# Exploring the interface between a minibinder and DarP

DarP is a dual-action ribosomal maturation protein, in this case from Betaproteobacteria. The site considered here is mostly helical, with a cluster of arginines beside a loop containing adjacent prolines.

Target sequence: MIHADHDDNLPDDEEGLPLPPSKSQRKRDMHALQDLGEQLVALSVDQLKKVPMPEALADAVREAKRMTKHEARRRQMQYVGKLMRHIDPEPIQAQLDVFNGLSKAEIARQHRLERLRSEVLDDEKVLQRIVETWPEADFQQLRTLRRNALKEREQNKPPRAFRELFRVLRDLDVGAAAPPADEPRDDDEE

Starting binder, 84 residues: MTSEEMEARLRELKERARQQAGKGDVAESNRIMDELFDLFEEAVEAADPVAERILELLMNSSVFKGGPAAAPYKEYFEALKRQQ

In silico complex, binder last:
């Protein structure tokens, strides 16, 4: 069902005139919209009310939430996906990020950590700055991860060490407790 | 790992992600994302077509922090396909 992709090879990437998306790109876009629709249906009713979307889409999502038969729900989800092609998905995505704990501050922090990882790969001397910034950092671990990440890239292997390097840097930067970005807090309301 | 087992694991991870919608549990979301990356790597090593579906989830899902975390995997996968 999901893997009907045929690679057309090259999308446009040059600075020339824009080209229409390839068939492979259009299939990927369709899957992303269906996945976004599934996330909307998984929200609670109260959460769904907070998502900015047209009434037609909201009605279609609520209808999908009520469906218990698999085939009917599947058709309804395809209809949700079609409606989503005619709207800007970014406000919906932003609200889902909030529900999933991805605050603006957390996103910015992850971008900064991704840049730091790139600096580590570009220059081994950056490792000294890391251990000066976080004395608990394990220099040998970081150097091994750096070396392995470079090797993976040269050997065209999955970037496992590249991913692990980010995780290690993230854990150093925050400690364990990620604060809630935007909490109404504990003020009692009663 | 067999193709059927990979498909079953993917369904399981998608269900866990669905259950996390609205909870705001960053640690659990990160764990699910890590398991998706691991499954992607296994699918690529097995040359299983599910690998592309997993990559699309990683690139486009809000739960998994979007494209920057997955972009090197996209480059890796596209390079493999061009060697064909």
């Amino acid at each position: 069902m999901i893997h009907a992709d045929h690679d057309d090879n090259l999308p446009d990437d040059e600075e020339g005139l824009p080209l229409p998306p390839s068939k492979s790109q259009r299939k990927r876009d369709m899957h992303a919209l269906q996945d976004l629709g599934e996330q909307l249906v998984a929200l609670s009713v109260d959460q769904l009310k907070k998502v900015p979307m047209p009434e037609a889409l909201a009605d279609a999502v609520r209808e999908a939430k009520r469906m218990t038969k698999h085939e009917a729900r599947r058709r309804q989800m395809q209809y949700v996906g079609k409606l989503m092609r005619h709207i800007d998905p970014e406000p919906i995505q932003a609200q889902l990020d909030v529900f999933n704990g991805l605050s603006k501050a957390e996103i910015a922090r992850q971008h900064r950590l991704e840049r730091l990882r790139s600096e580590v790969l570009d220059d081994e001397k950056v490792l000294q700055r890391i251990v000066e910034t976080w004395p608990e950092a394990d220099f040998q671990q970081l150097r091994t991860l750096r070396r392995n990440a470079l090797k993976e890239r040269e050997q065209n292997k999955p970037p496992r060490a590249f991913r692990e390097l980010f995780r290690v840097l993230r854990d150093l930067d925050v400690g364990a407790a990620a604060p809630p970005a935007d909490e109404p807090r504990d003020d009692d309301e009663e | 790992m067999t193709s059927e087992e990979m498909e079953a694991r993917l369904r399981e991870l998608k269900e866990r992600a669905r259950q996390q919608a609205g909870k705001g549990d960053v640690a659990e979301s990160n764990r699910i994302m890590d398991e998706l990356f691991d499954l992607f790597e296994e699918a690529v090593e097995a040359a299983d077509p599910v690998a592309e579906r997993i990559l699309e989830l990683l690139m486009n899902s809000s739960v998994f922090k979007g494209g920057p975390a997955a972009a090197p995997y996209k480059e890796y996968f596209e390079a493999l396909k061009r060697q064909q």

All structures here come from models, and all effects on binding are predictions from scoring them, not measurements.

At the start, acidic D34, D38, E41 and E45 on the binder's helix 2 face the target's R160, R163 and R167, while helix 4 lies against the target's P158 and P159. Each mutant is built on the current lead, the best design so far, and compared with it. Changes are always in the binder.

## G22S/E56M

G22S/E56M scores below the starting design. Originally, the backbone of G22 in helix 1 hydrogen-bonds to the target's Q47, and E56 in helix 3 rests against the target's R28. The mutant cannot be placed reliably, so its contacts are unknown and neither change can be singled out.

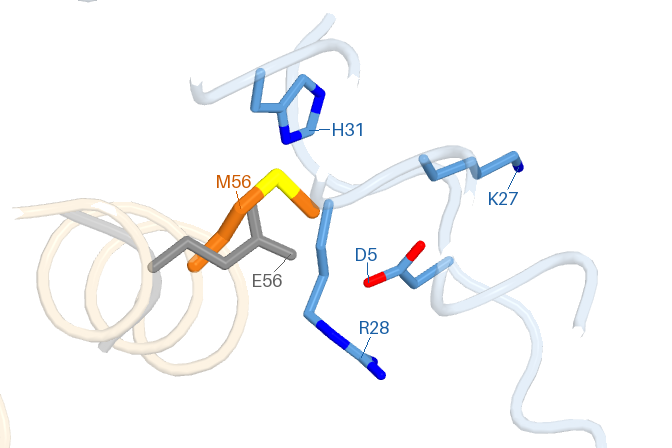
E56M overlaid on the earlier pose, with the old side chain gray, the new one orange, and target residues D5, K27, R28 and H31 blue. Each close-up shows one of several predicted models, with close polar atoms joined by dashes; the text goes by what most predictions agree on, which may be fewer bonds.

## P49A/P72D

This pair also scores below the start, with no dependable binding arrangement. P49 in helix 3 has no consistent partner, but P72 in helix 4 sits against the target's P159 and F162. Aspartate may suit that nonpolar patch poorly, though P49A could also contribute.

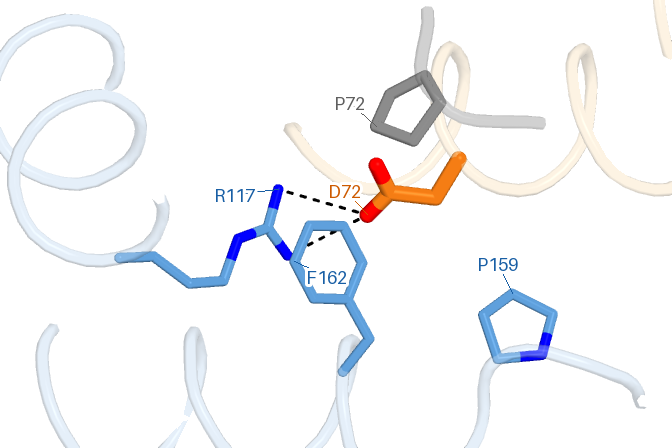
P72D with the target's R117, P159 and F162.

## E56R

On its own, E56R scores below the start. It turns a negative charge positive beside the target's R28, so repulsion is plausible, but the mutant's placement is too uncertain to confirm it.

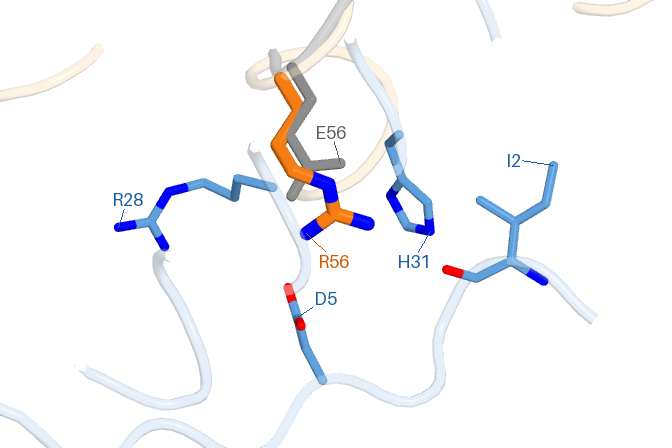
E56R overlaid on the earlier pose, with the target's I2, D5, R28 and H31.

## Y76W

Y76W scores far above the start and becomes the current lead. In helix 4, tyrosine lies along the target's K157, P158 and P159. Tryptophan keeps those contacts, extends to N156 and hydrogen-bonds to its backbone.

Proline rings make good partners for aromatic faces, so the broader indole, with its NH donor, probably fits this loop more fully. The binder also repositions, letting its G22 backbone bond to the target's N100.

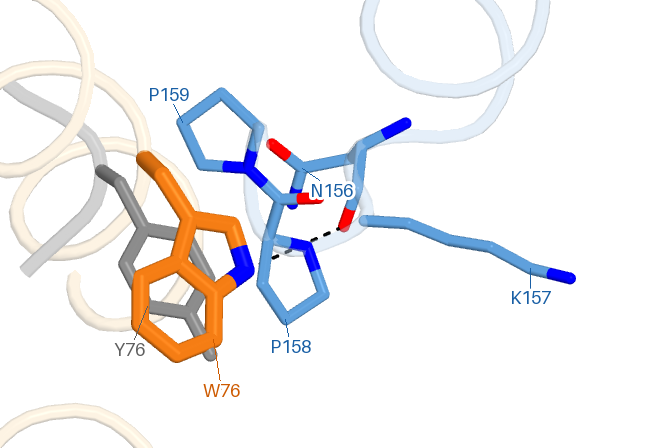
Y76W with the target's N156, K157, P158 and P159.

## K65R/P68H/Y73I

Together, these changes score far below the current lead. Loop residue 65 leaves the target's L102. In helix 4, P68 contacts the target's E114 and F166 and bonds through its backbone to R117, whereas histidine only grazes R117 and F162. Isoleucine at 73 keeps the target's P159 but loses tyrosine's hydrogen bond to R163. Any of these losses could matter.

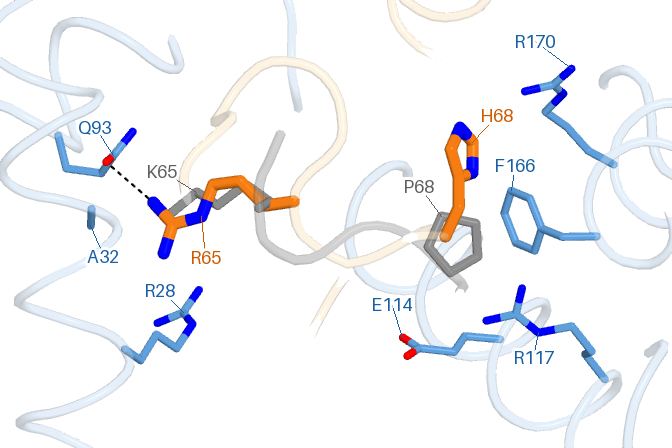
K65R and P68H with target residues including Q93, E114, R117 and F166.

## V63L/A79L

V63L/A79L scores about level with the current lead and is not kept. Although the binder moves, the larger side chains find the same partners: loop residue 63 still meets the target's Q39, and residue 79 in helix 4 still skims the target's N156.

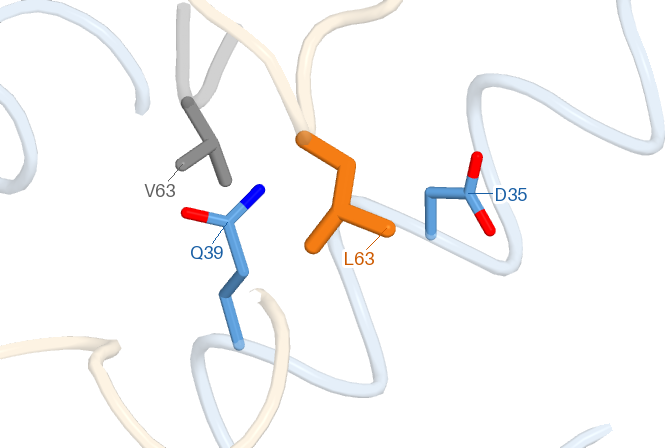
V63L with the target's D35 and Q39, the old binder overlaid on the new pose.

## F37L/S62P/F64M

This mutant scores above the current lead, and all three changes carry forward. In the binder's loop, S62 hydrogen-bonds to the target's Q39; proline instead nestles against D97 and I107, with a backbone hydrogen bond to H111. Its rigid ring may steady the loop while supplying nonpolar surface.

Nearby M64 only brushes the target's E114, and L37 in helix 2 retains phenylalanine's contact with the target's R163. As the binder resettles, its V26, N30 and D34 gain contacts with the target's E106, Q110 and R170, respectively, while some helix 4 contacts disappear. The credit belongs to the combination.

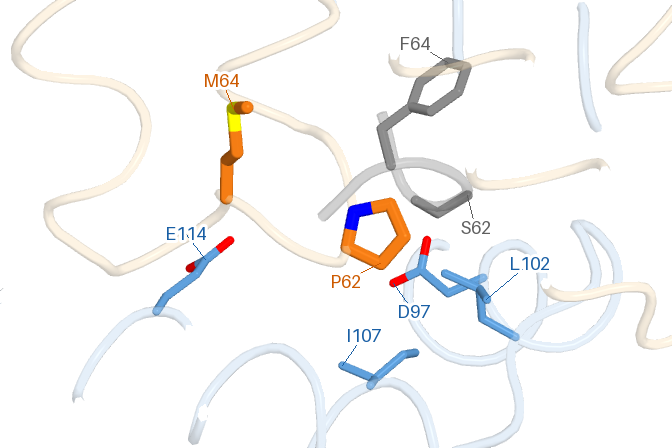
S62P and F64M with the target's D97, L102, I107 and E114, the old binder overlaid on the new pose.

## G67T

G67T scores below the current lead. The loop glycine has no regular partner, and threonine only just reaches the target's Q110. The cost may lie in the accompanying movement: despite gains elsewhere, the binder's V26 loses the target's E106, and its N30 loses Q110 and R170.

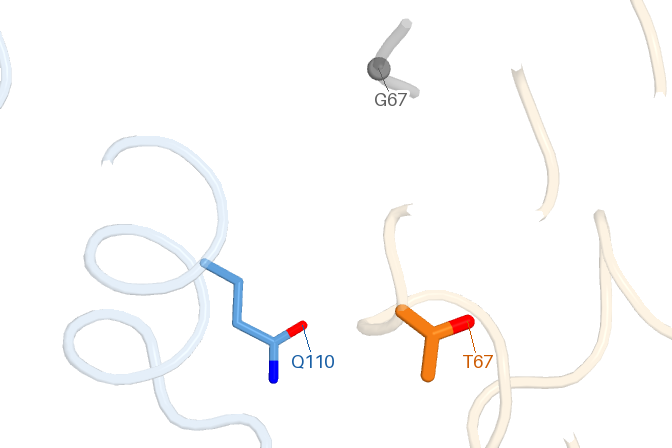
G67T with the target's Q110, the old binder overlaid on the new pose.

## P62D

With P62D, the design scores far below the current lead. Proline's contacts with the target's D97, I107 and H111 vanish, and aspartate finds no lasting replacement. The binder's V63 also parts from the target's Q110. This single change supports a role for proline: aspartate probably loosens the loop and may be repelled by the target's D97.

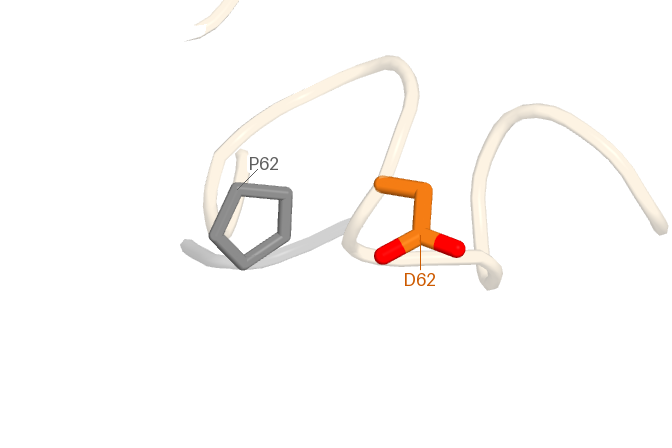
P62D with the old binder overlaid on the new pose and no target residue near enough to draw.

## A21S/K65N

A21S/K65N comes in below the current lead. Residue 21 in helix 1 makes only glancing contacts before and after, and loop residue 65 loses a faint touch on the target's H111. These local differences explain little, though the binder also moves, breaking its N30 hydrogen bond to the target's Q110 and its D34 salt bridge to R170.

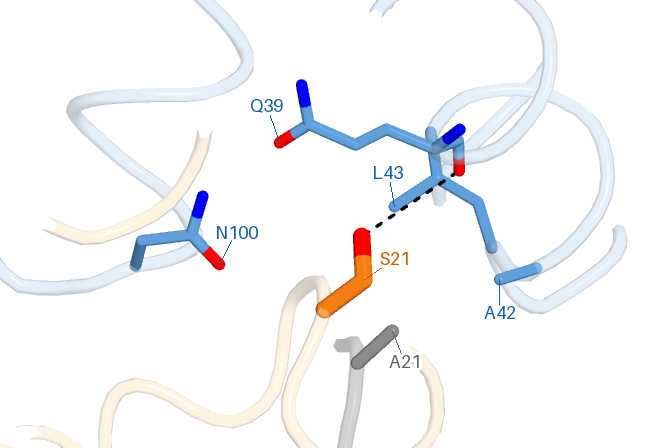
A21S with the target's Q39, A42, L43 and N100, the old binder overlaid on the new pose.

## P72Y/W76Y

These helix 4 changes score above the current lead, and both are adopted. Like proline, Y72 contacts the target's R153 and F162, but it also reaches P159 and hydrogen-bonds to the R153 backbone. Y76 still covers the target's loop from N156 to P159.

Since tryptophan scores above tyrosine at 76 in the starting design, P72Y is the likelier source of the gain. It is not tested alone, however, and the binder's position changes too.

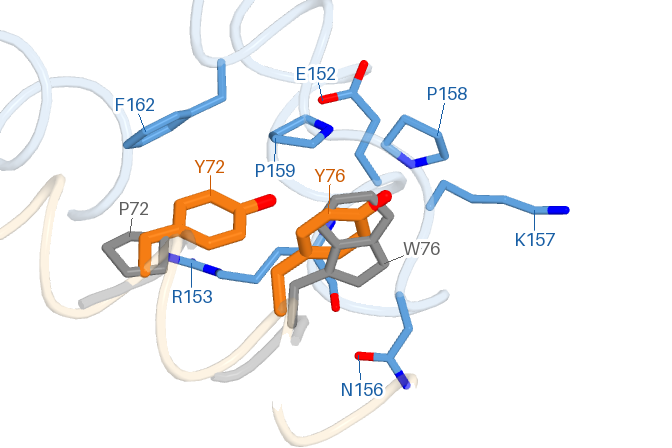
P72Y and W76Y with target residues including R153, N156, P159 and F162, the old binder overlaid on the new pose.

## L37D/K65N

L37D/K65N scores far below the current lead and yields no trustworthy placement. In the lead, K65 has no persistent contact, while L37 leans on the target's R163. An acid beside arginine might look attractive, but arginine also has a nonpolar stem, which leucine may cover better. Aspartate could also destabilize helix 2, and an effect of K65N cannot be excluded.

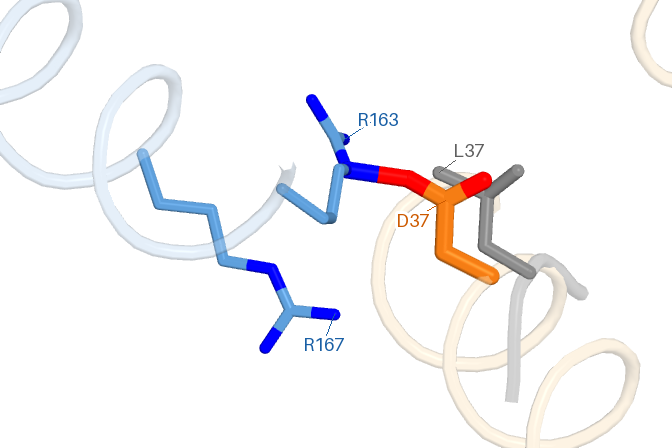
L37D with the target's R163 and R167.

## A17S/L37V/E41P

This mutant roughly ties with the current lead, which stays. S17 in helix 1 lightly touches the target's N100, and V37 maintains contact with the target's R163. Proline at 41 gives up salt bridges to the target's R160 and R163 and sits against P158 and P159. New contacts with the target's F99, N100 and G101, formed as the binder moves, may offset the loss.

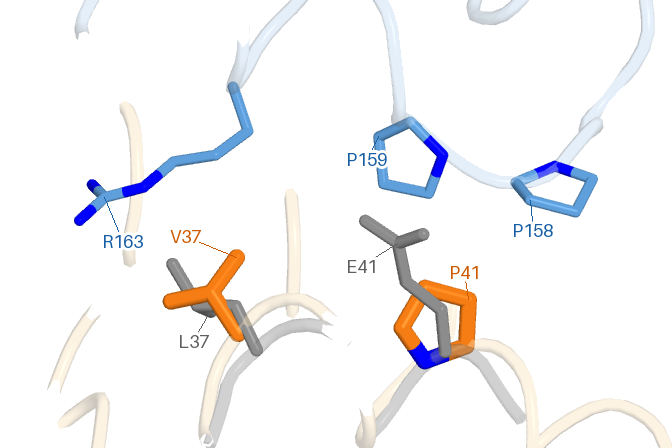
E41P and L37V with the target's P158, P159 and R163, the old binder overlaid on the new pose.

## E41L/Y72F/Y76K

The score for E41L/Y72F/Y76K falls below the current lead's. L41 stays against the target's R160 and R163 but cannot form salt bridges. F72 lacks the hydroxyl to bond with the target's R153 backbone, and K76 makes only marginal contact with the loop that tyrosine covers. All three losses are plausible contributors.

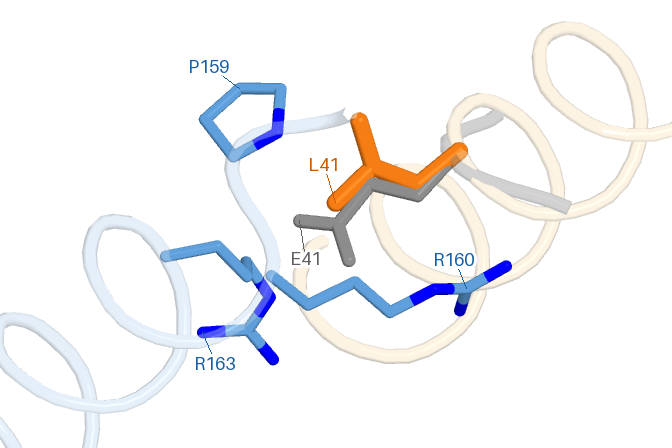
E41L with the target's P159, R160 and R163, the old binder overlaid on the new pose.

## N30D

N30D scores on a par with the current lead and is left out. This helix 2 residue trades a hydrogen bond to the target's Q110 for a salt bridge to R170, apparently an even exchange.

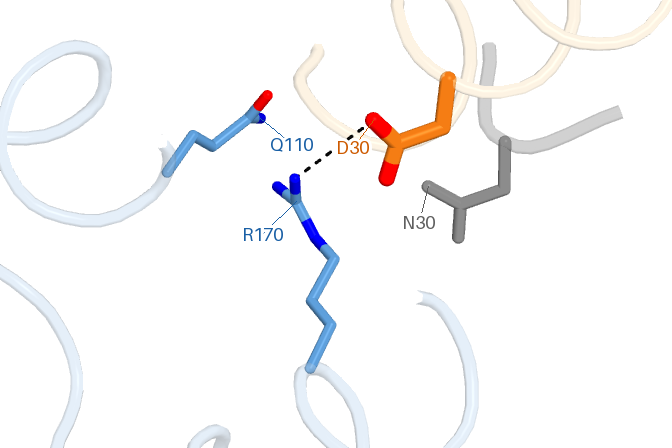
N30D with the target's Q110 and R170.

## G67T/Y76W

G67T/Y76W scores above the current lead and replaces it. Threonine rests against the target's E114, which glycine hardly reaches. Tryptophan keeps tyrosine's loop contacts and adds hydrogen bonds to the backbone of the target's N156 and K157. The earlier single changes point to tryptophan as the likelier contributor, though threonine may behave differently in this background.

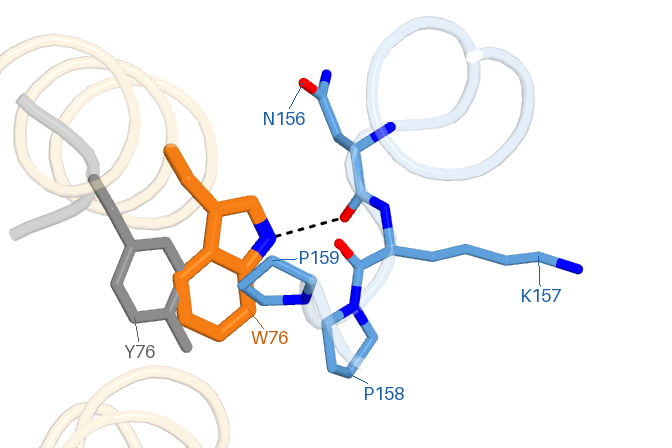
Y76W with the target's N156, K157, P158 and P159.

## The resulting design

The best design overall is: MTSEEMEARLRELKERARQQAGKGDVAESNRIMDELLDLFEEAVEAADPVAERILELLMNSPVMKGTPAAAYYKEWFEALKRQQ

It carries F37L/S62P/F64M/G67T/P72Y/Y76W, scores far above the start and has a confidently predicted interface.

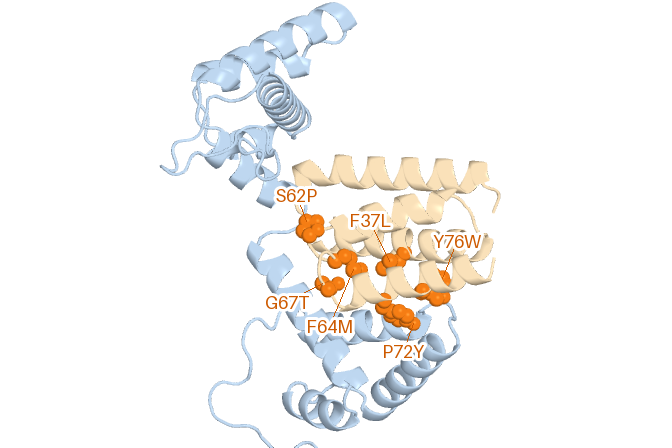
The final complex, with the target pale blue, the binder pale orange and side chains that differ from the start as orange spheres.

## What DarP wants from a binder

The predictions favor aromatic side chains on helix 4 that can also donate hydrogen bonds. Tryptophan at 76 covers the target's N156 to P159, while tyrosines at 72 and 73 meet P159 and F162. In the binder's loop, they favor proline at 62, which joins V63 in contacting the target's I107 and bonding through the backbone to H111.

On helix 2, the favored design pairs acids at 34, 38 and 41 with the target's arginine cluster of R163, R167 and R170, and keeps a nonpolar residue at 37. There is some latitude: position 30 accepts asparagine or aspartate, and one combination loses the acid at 41 without evident cost.

For predicted binding, the clearest thing to avoid is aspartate at 62, followed by arginine at 56. Aspartate at 37 or 72, histidine at 68, isoleucine at 73 and lysine at 76 also look unfavorable, though each appears only alongside other changes.